# Designing a minibinder against a Micromonospora toxin

The target is the toxin component of a Micromonospora toxin-antitoxin system.

Target sequence: MLNRAVMLSPRGIVAVIAAHELSHVELHERLGSHTGQIPQWFDEGLAVLVSNAPRYLRPDGTVDRCRVSSDDALPVTRAEWLRAASADEQVYAKAACQVSRYVDAHGGGRAVLDLIDRLHRGDTFADVVGGV

Starting binder: MSEEEVLERYYKAIKKVAKRLKDYFGDDFKDLSLEDLYDFVKEFILENIEELPKILSKYFGDD

Predicted starting complex, target first:
């Protein structure tokens, strides 16, 4: 195991896990009643990206953060996600890959706020992510 | 954001982080109760009240 000082630093595993869970809170607070319009894979993939989790991403500073790419459909519901996460340790990396690529294609750091704004205006998730 | 606002906003996340830490560290944390980990996570977040919001702001942009 890593020593306590490394685990507790702002960039250690405790910080990664904390930022992951805080990402869910921030997304859900901003979406409000629209939270159900986001597929679970996007919520989880974003949390990986926000937390900069080294297990699921290529090294910080690389142009393309996608570590594991997949053509398979990603879990949409919470139940499907929980099943996939129990069976496939790569599902977090696959989700982060898709979110990372969405972010890169839609202007970087603003991409998530732009998605939230469009959902509040009545667009669907597919309209924003699939149509651009 | 004040310490009170952070704790109110993130209380469910604090619980989930504590559970994830217990699972992640397994036997290394077997002598710690879930309540001990809850207090530890709360203290960790408060000690990092400036840094954690900055990490989040890259994508959520409030500050």
């Amino acid at each position: 195991m890593l020593n306590r000082a490394v685990m507790l630093s702002p960039r250690g595993i405790v910080a990664v896990i904390a930022a992951h869970e805080l990402s869910h809170v921030e997304l859900h607070e901003r979406l409000g009643s629209h939270t159900g319009q986001i597929p679970q894979w996007f919520d989880e993939g974003l949390a990986v990206l926000v937390s900069n989790a080294p297990r699921y991403l290529r090294p910080d500073g690389t142009v393309d953060r996608c570590r594991v790419s997949s053509d398979d459909a990603l879990p949409v519901t919470r139940a499907e996600w929980l099943r996939a996460a129990s069976a496939d340790e790569q599902v977090y990396a696959k989700a982060a890959c898709q979110v990372s690529r969405y972010v890169d294609a839609h202007g970087g750091g603003r991409a998530v706020l732009d998605l939230i704004d469009r959902l509040h205006r009545g667009d669907t998730f597919a309209d924003v992510v699939g149509g651009v | 954001m004040s310490e009170e606002e952070v704790l109110e906003r993130y209380y469910k996340a604090i619980k989930k982080v504590a559970k994830r830490l217990k699972d992640y560290f397994g036997d290394d944390f077997k002598d710690l109760s879930l309540e001990d980990l809850y207090d530890f996570v709360k203290e960790f977040i408060l000690e990092n009240i400036e840094e954690l919001p900055k990490i989040l702001s890259k994508y959520f942009g409030d500050d």

Every structure and binding outcome here is computed rather than measured.

## Step 1: R9I and D62N

Problem: Is the R9I/D62N variant predicted to bind worse than the starting design?

Solution: Yes, far worse, so the starting design remains the current lead. Arg9, on the binder's first helix, forms a salt bridge with target Glu26. Isoleucine trades this for nonpolar contact with target Val25, and binder Tyr10 also loses its hydrogen bond to Glu26. Binder loop position 62 has no lasting contact either way, making R9I the likelier cause, though it is not tested alone.

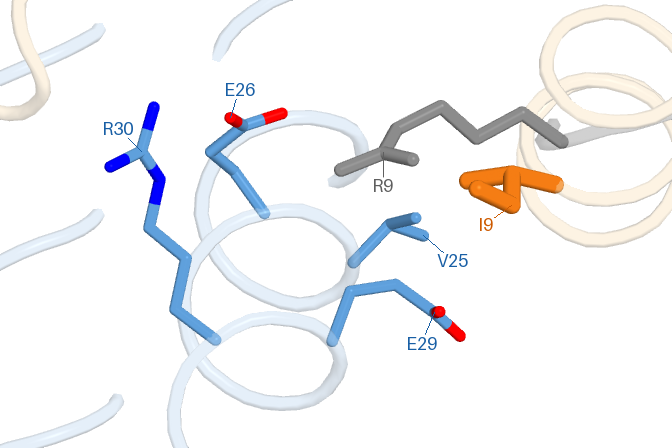
R9I beside target Val25, Glu26, Glu29 and Arg30, with the old side chain gray, the new one orange and target residues blue. Here and below, any dashes link polar atoms that lie close in one sampled model; some don't hold up in repeat predictions, and the text doesn't count them.

## Step 2: R9K and V17A

Problem: Relative to the current lead, is R9K/V17A modelled as a tighter or a looser binder?

Solution: Tighter, and both replacements carry forward. Binder Lys9 forms salt bridges with target Glu26 and Glu29, without arginine's close approach to the like-charged target Arg30. Further along the helix, binder Ala17 only grazes target Ile17, Ala18 and Glu21, where valine nestled. Better charge pairing may explain the gain, but the smaller alanine could also help the helix settle.

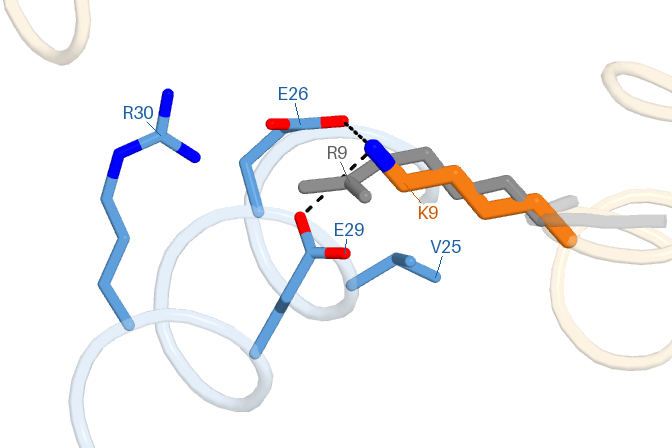
R9K with target Val25, Glu26, Glu29 and Arg30.

## Step 3: I55G

Problem: Is I55G expected to increase affinity for the target?

Solution: No, a large decrease is expected. Ile55, on the binder's second helix, only brushes target Val50, yet with glycine the binder shifts and its distant Arg20 and Phe25 lose contacts. Glycine favors helices poorly, so the loss may reflect a weakened scaffold.

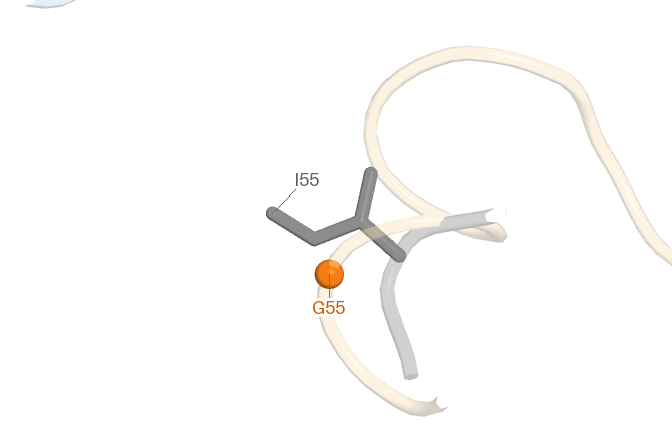
I55G, with the old binder laid onto the new pose and no target residue close enough to draw.

## Step 4: L21A

Problem: Does L21A outperform the current lead in predicted binding?

Solution: No, it underperforms. Leu21, on the binder's first helix, covers a hydrophobic patch of target Ile13, Val14 and Ile17. Alanine hardly reaches the latter two. Binder Phe25 and Phe29 pick up nearby contacts, apparently too little to replace the leucine.

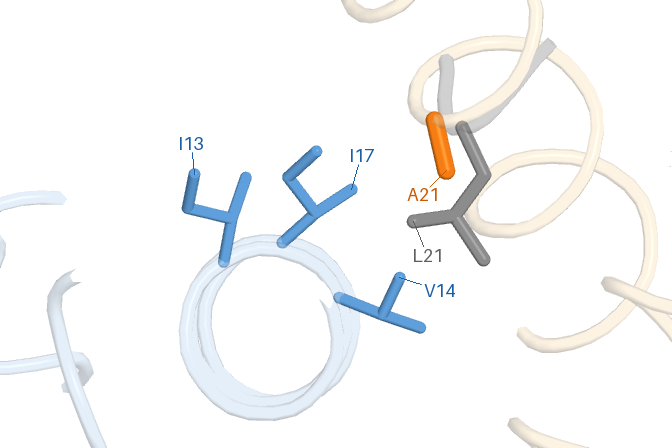
L21A with target Ile13, Val14 and Ile17.

## Step 5: Y10K and F25L

Problem: Is Y10K/F25L predicted to hold onto the target as well as the current lead?

Solution: No, it holds on less well. Binder Tyr10 lies against target Leu22 and Val25 and hydrogen-bonds to Glu26. Lysine keeps only the Leu22 contact, and the neighboring binder Lys9 loses its salt bridges. On the same helix, F25L gives up contact with target Ile13. Either replacement could be responsible.

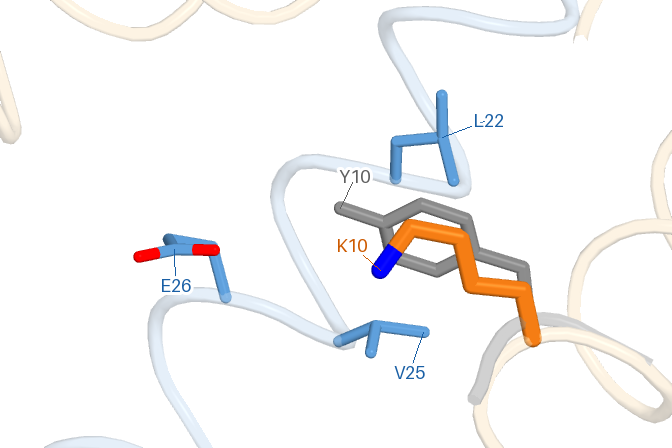
Y10K with target Leu22, Val25 and Glu26.

## Step 6: R20L and F44M

Problem: Is R20L/F44M expected to bind the target worse?

Solution: No, about equally, and the current lead stays. On the binder's first helix, Leu20 still rests against target Ile17 and Glu21, but cannot make arginine's hydrogen bond to His20 or salt bridge with Glu21. On its second helix, Met44 keeps target Arg11, Val14 and Ala15 but loses Ala18. A level result could conceal opposing effects.

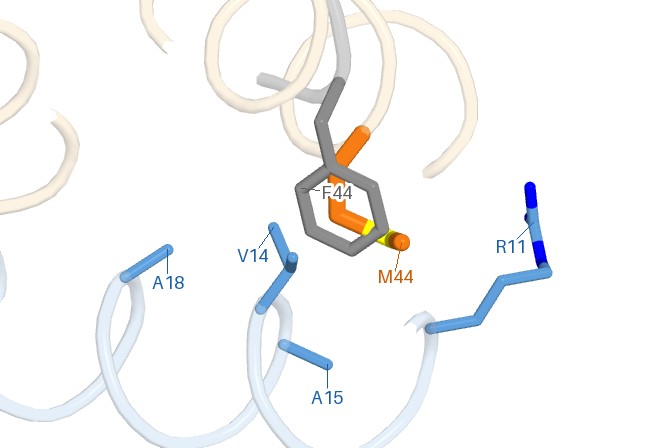
F44M with target Arg11, Val14, Ala15 and Ala18.

## Step 7: F44M

Problem: Does F44M alone give a tighter or a looser predicted binder than the current lead?

Solution: Looser. Binder Phe44 spans target Arg11, Val14, Ala15 and Ala18, whereas methionine here misses both alanines. A broad, rigid ring probably covers these small side chains better. The comparison also suggests that R20L compensates for F44M in step 6.

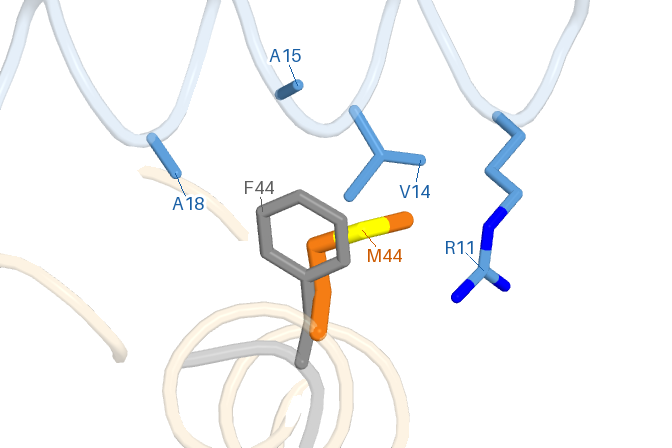
F44M beside target Arg11, Val14, Ala15 and Ala18.

## Step 8: R20T and K58A

Problem: Are R20T and K58A expected to increase affinity?

Solution: No, little change is expected, and neither is kept. Binder Thr20 retains target Ile17 but drops the polar links to His20 and Glu21. Position 58, on the binder's second helix, merely skims target Gly109 before and after. New hydrophobic contacts from binder Phe25 and Phe29 may balance the losses.

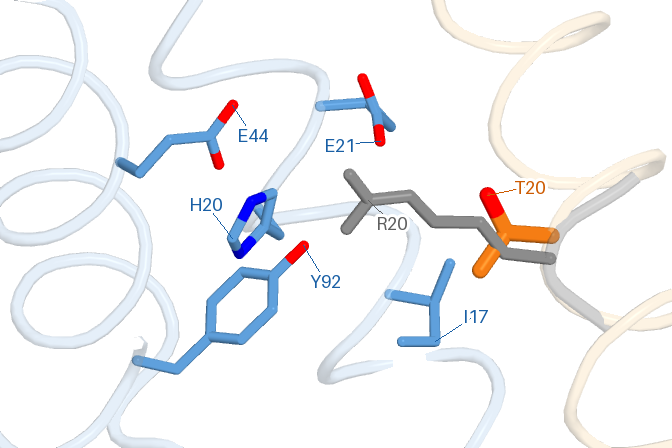
R20T with target Ile17, His20, Glu21, Glu44 and Tyr92.

## Step 9: F60Y

Problem: Does F60Y outperform the current lead in modelled binding?

Solution: No, it underperforms by a wide margin. Phe60, late in the binder's second helix, sits among target Glu26, Leu27, Arg30 and Leu46, with a backbone hydrogen bond to Arg30. With tyrosine the binder docks differently, placing the ring by target Ile13, Val16 and Pro54. The original pocket may have no room or polar partner for the added hydroxyl.

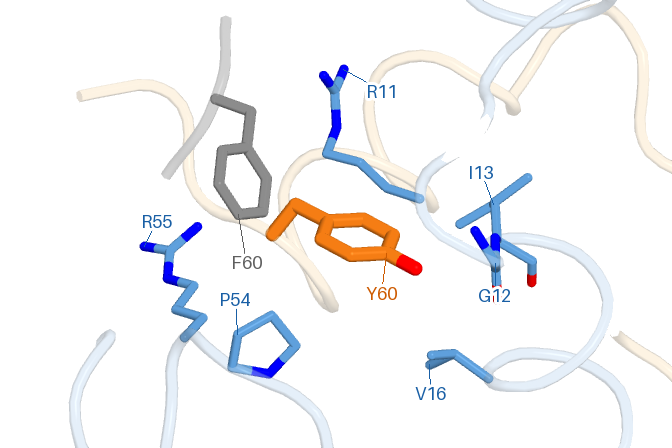
F60Y near target Gly12, Ile13, Val16 and Pro54, with the old binder laid onto the new pose.

## Step 10: F60S

Problem: Is the F60S variant predicted to hold on as well as the current lead?

Solution: No, far less well. Serine loses the ring's pocket contacts and only brushes target Leu113. The binder shifts, loosening the packing of its first helix too. Together with F60Y, this suggests the pocket needs a side chain that is both large and nonpolar.

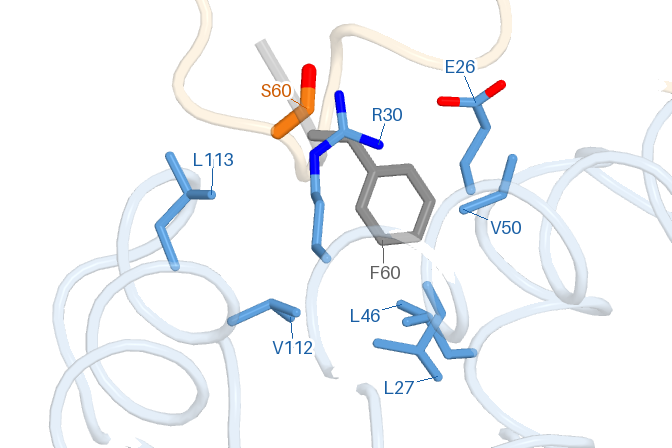
F60S with target Glu26, Leu27, Arg30, Leu46 and Leu113.

## Step 11: F40Y

Problem: Is the F40Y variant predicted to bind worse?

Solution: No, better, and it becomes the current lead. Either ring at this position on the binder's second helix leans on target Val14, so the direct contact does not explain the gain. Elsewhere, binder Phe25 gains target Ile17 and binder Phe29 gains target Pro10 and Val14, while binder Arg20 and Tyr24 lose some packing. Similar changes bring no benefit in step 8, leaving the cause open.

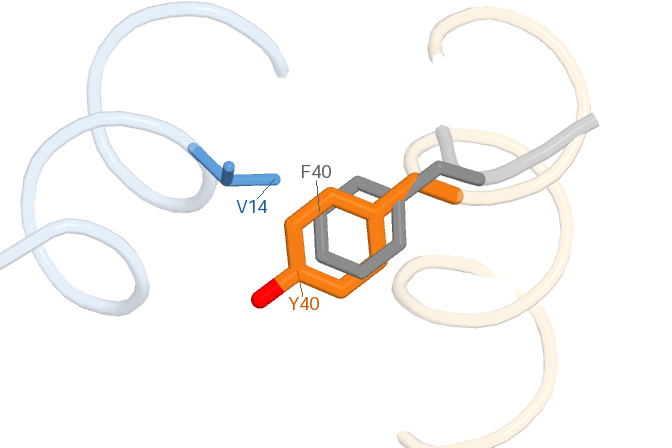
F40Y with target Val14.

## Step 12: L56R and F60D

Problem: Against the current lead, is L56R/F60D computed to be tighter or looser?

Solution: Much looser. On the binder's second helix, Leu56 lies against target Leu22 and Glu26, one turn from the pocket-filling ring. With both positions charged, the binder adopts another pose: its Arg56 hydrogen-bonds to the backbone of target Leu8, and its Asp60 scarcely reaches target Arg55. Burying charges at the original site is probably too costly.

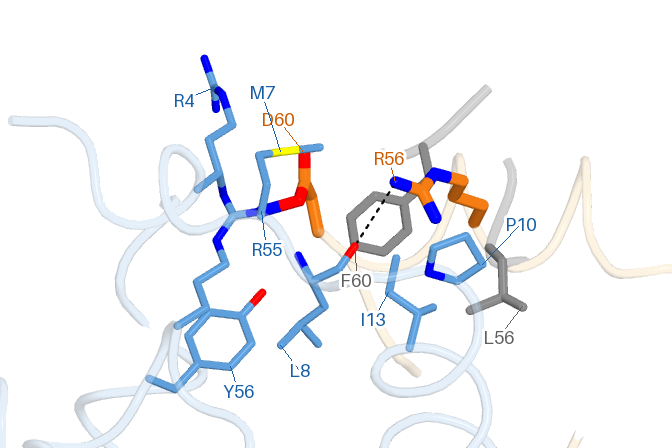
L56R and F60D near target Leu8, Ile13 and Arg55, with the old binder laid onto the new pose.

## Step 13: Y59L and F60H

Problem: Are Y59L and F60H expected to raise affinity?

Solution: No, a large drop is expected. In the current lead, binder Tyr59 covers target Leu46, Leu49, Val50 and Val103, next to binder Phe60. The variant cannot be placed reliably, so its contacts are unknown. A smaller leucine and a more polar histidine plausibly undermine this hydrophobic anchor, though their effects cannot be separated.

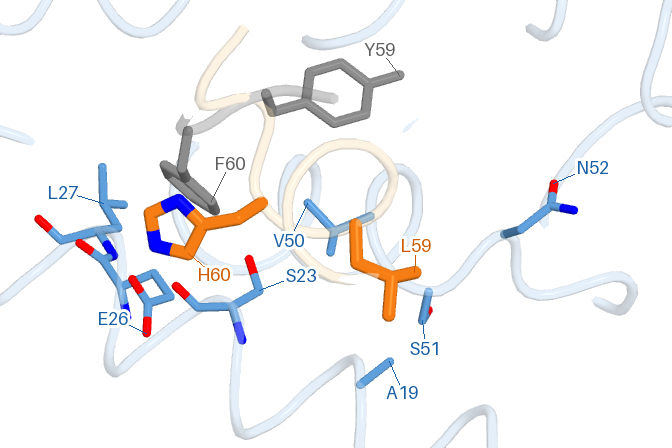
Y59L and F60H near target Ser23, Glu26, Leu27 and Val50, with the variant laid onto the earlier design's pose.

## Step 14: K16R and R20K

Problem: Does K16R/R20K outperform the current lead in predicted binding?

Solution: Yes, it outperforms, and it takes over as the current lead. On the binder's first helix, Arg16 adds a salt bridge to target Glu21, which lysine only rested against. Binder Lys20 loses the hydrogen bond to target His20, but keeps the salt bridge to Glu21 and now lies against it too. Flanking one carboxylate with two positive charges may be what helps the pair.

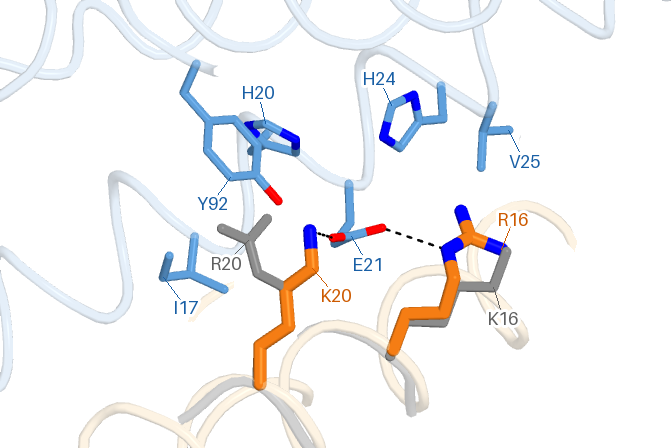
K16R and R20K with target Ile17, His20, Glu21 and His24.

## Step 15: E47P and D62E

Problem: Is E47P/D62E expected to hold on as well as the current lead?

Solution: No, far less well. Glu47, on the binder's second helix, forms a salt bridge with target Arg11. Proline removes it, and binder Phe44 loses Arg11 as well. D62E gives up only a faint touch on target Leu113. Proline, which also tends to break helices, is the likelier cause, though it is not tested alone.

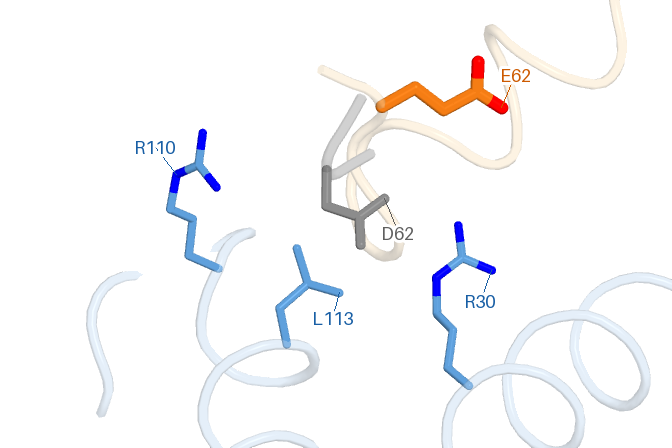
D62E with target Arg30, Arg110 and Leu113.

## Step 16: F25Y and I45V

Problem: Is F25Y/I45V predicted to bind the target worse?

Solution: Yes, worse, and the current lead stands. Binder Tyr25 meets target Ile13 and Ile17 just as phenylalanine does. Position 45, on the binder's second helix, swaps a glancing contact with target Leu22 for one with Ala18. These contacts do not explain the decline.

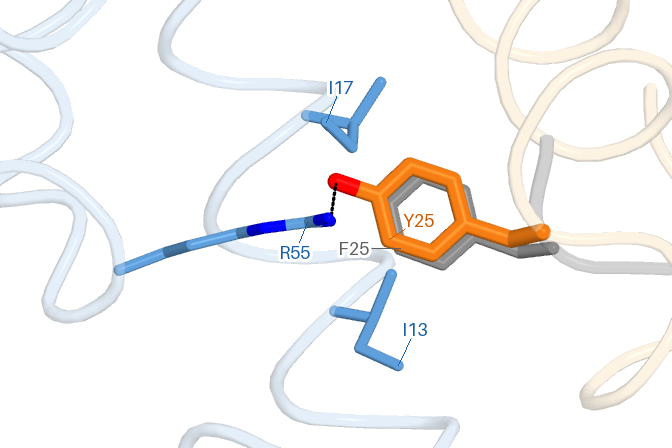
F25Y with target Ile13, Ile17 and Arg55.

## What this target wants from a binder

The best design comes from step 14 and carries R9K, K16R, V17A, R20K and F40Y. It is predicted to bind far better than the start, with a confidently modelled interface.

Final binder: MSEEEVLEKYYKAIKRAAKKLKDYFGDDFKDLSLEDLYDYVKEFILENIEELPKILSKYFGDD

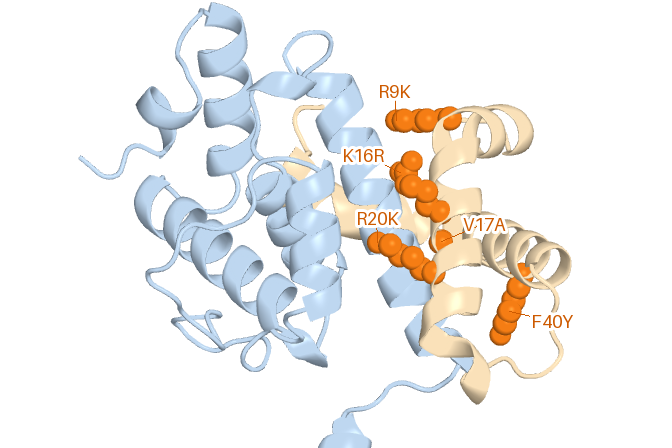
The final complex, with the target pale blue, the binder pale orange and side chains that differ from the start as orange spheres.

The predictions favor large hydrophobic side chains in two regions. In one, binder Phe60 fills the pocket around target Leu27 and Leu46, supported by binder Leu56 and Tyr59. In the other, binder Leu21, Phe25, Phe29, Tyr40 and Phe44 cover the target helix from Pro10 to Ile17.

They also favor complementary polar partners: binder Lys9 for target Glu26 and Glu29, binder Tyr10 for target Glu26, binder Arg16 and Lys20 for target Glu21, and binder Glu47 for target Arg11. Binder position 17 can be small, and position 20 appears tolerant, although both are changed only alongside other replacements.

In the binder, the predictions argue against adding polarity at position 60, even a single hydroxyl, and against trimming Leu21 to alanine or trading the Phe44 ring for methionine. They also disfavor variants that break the polar links to target Glu26 or put glycine or proline into the binder's second helix.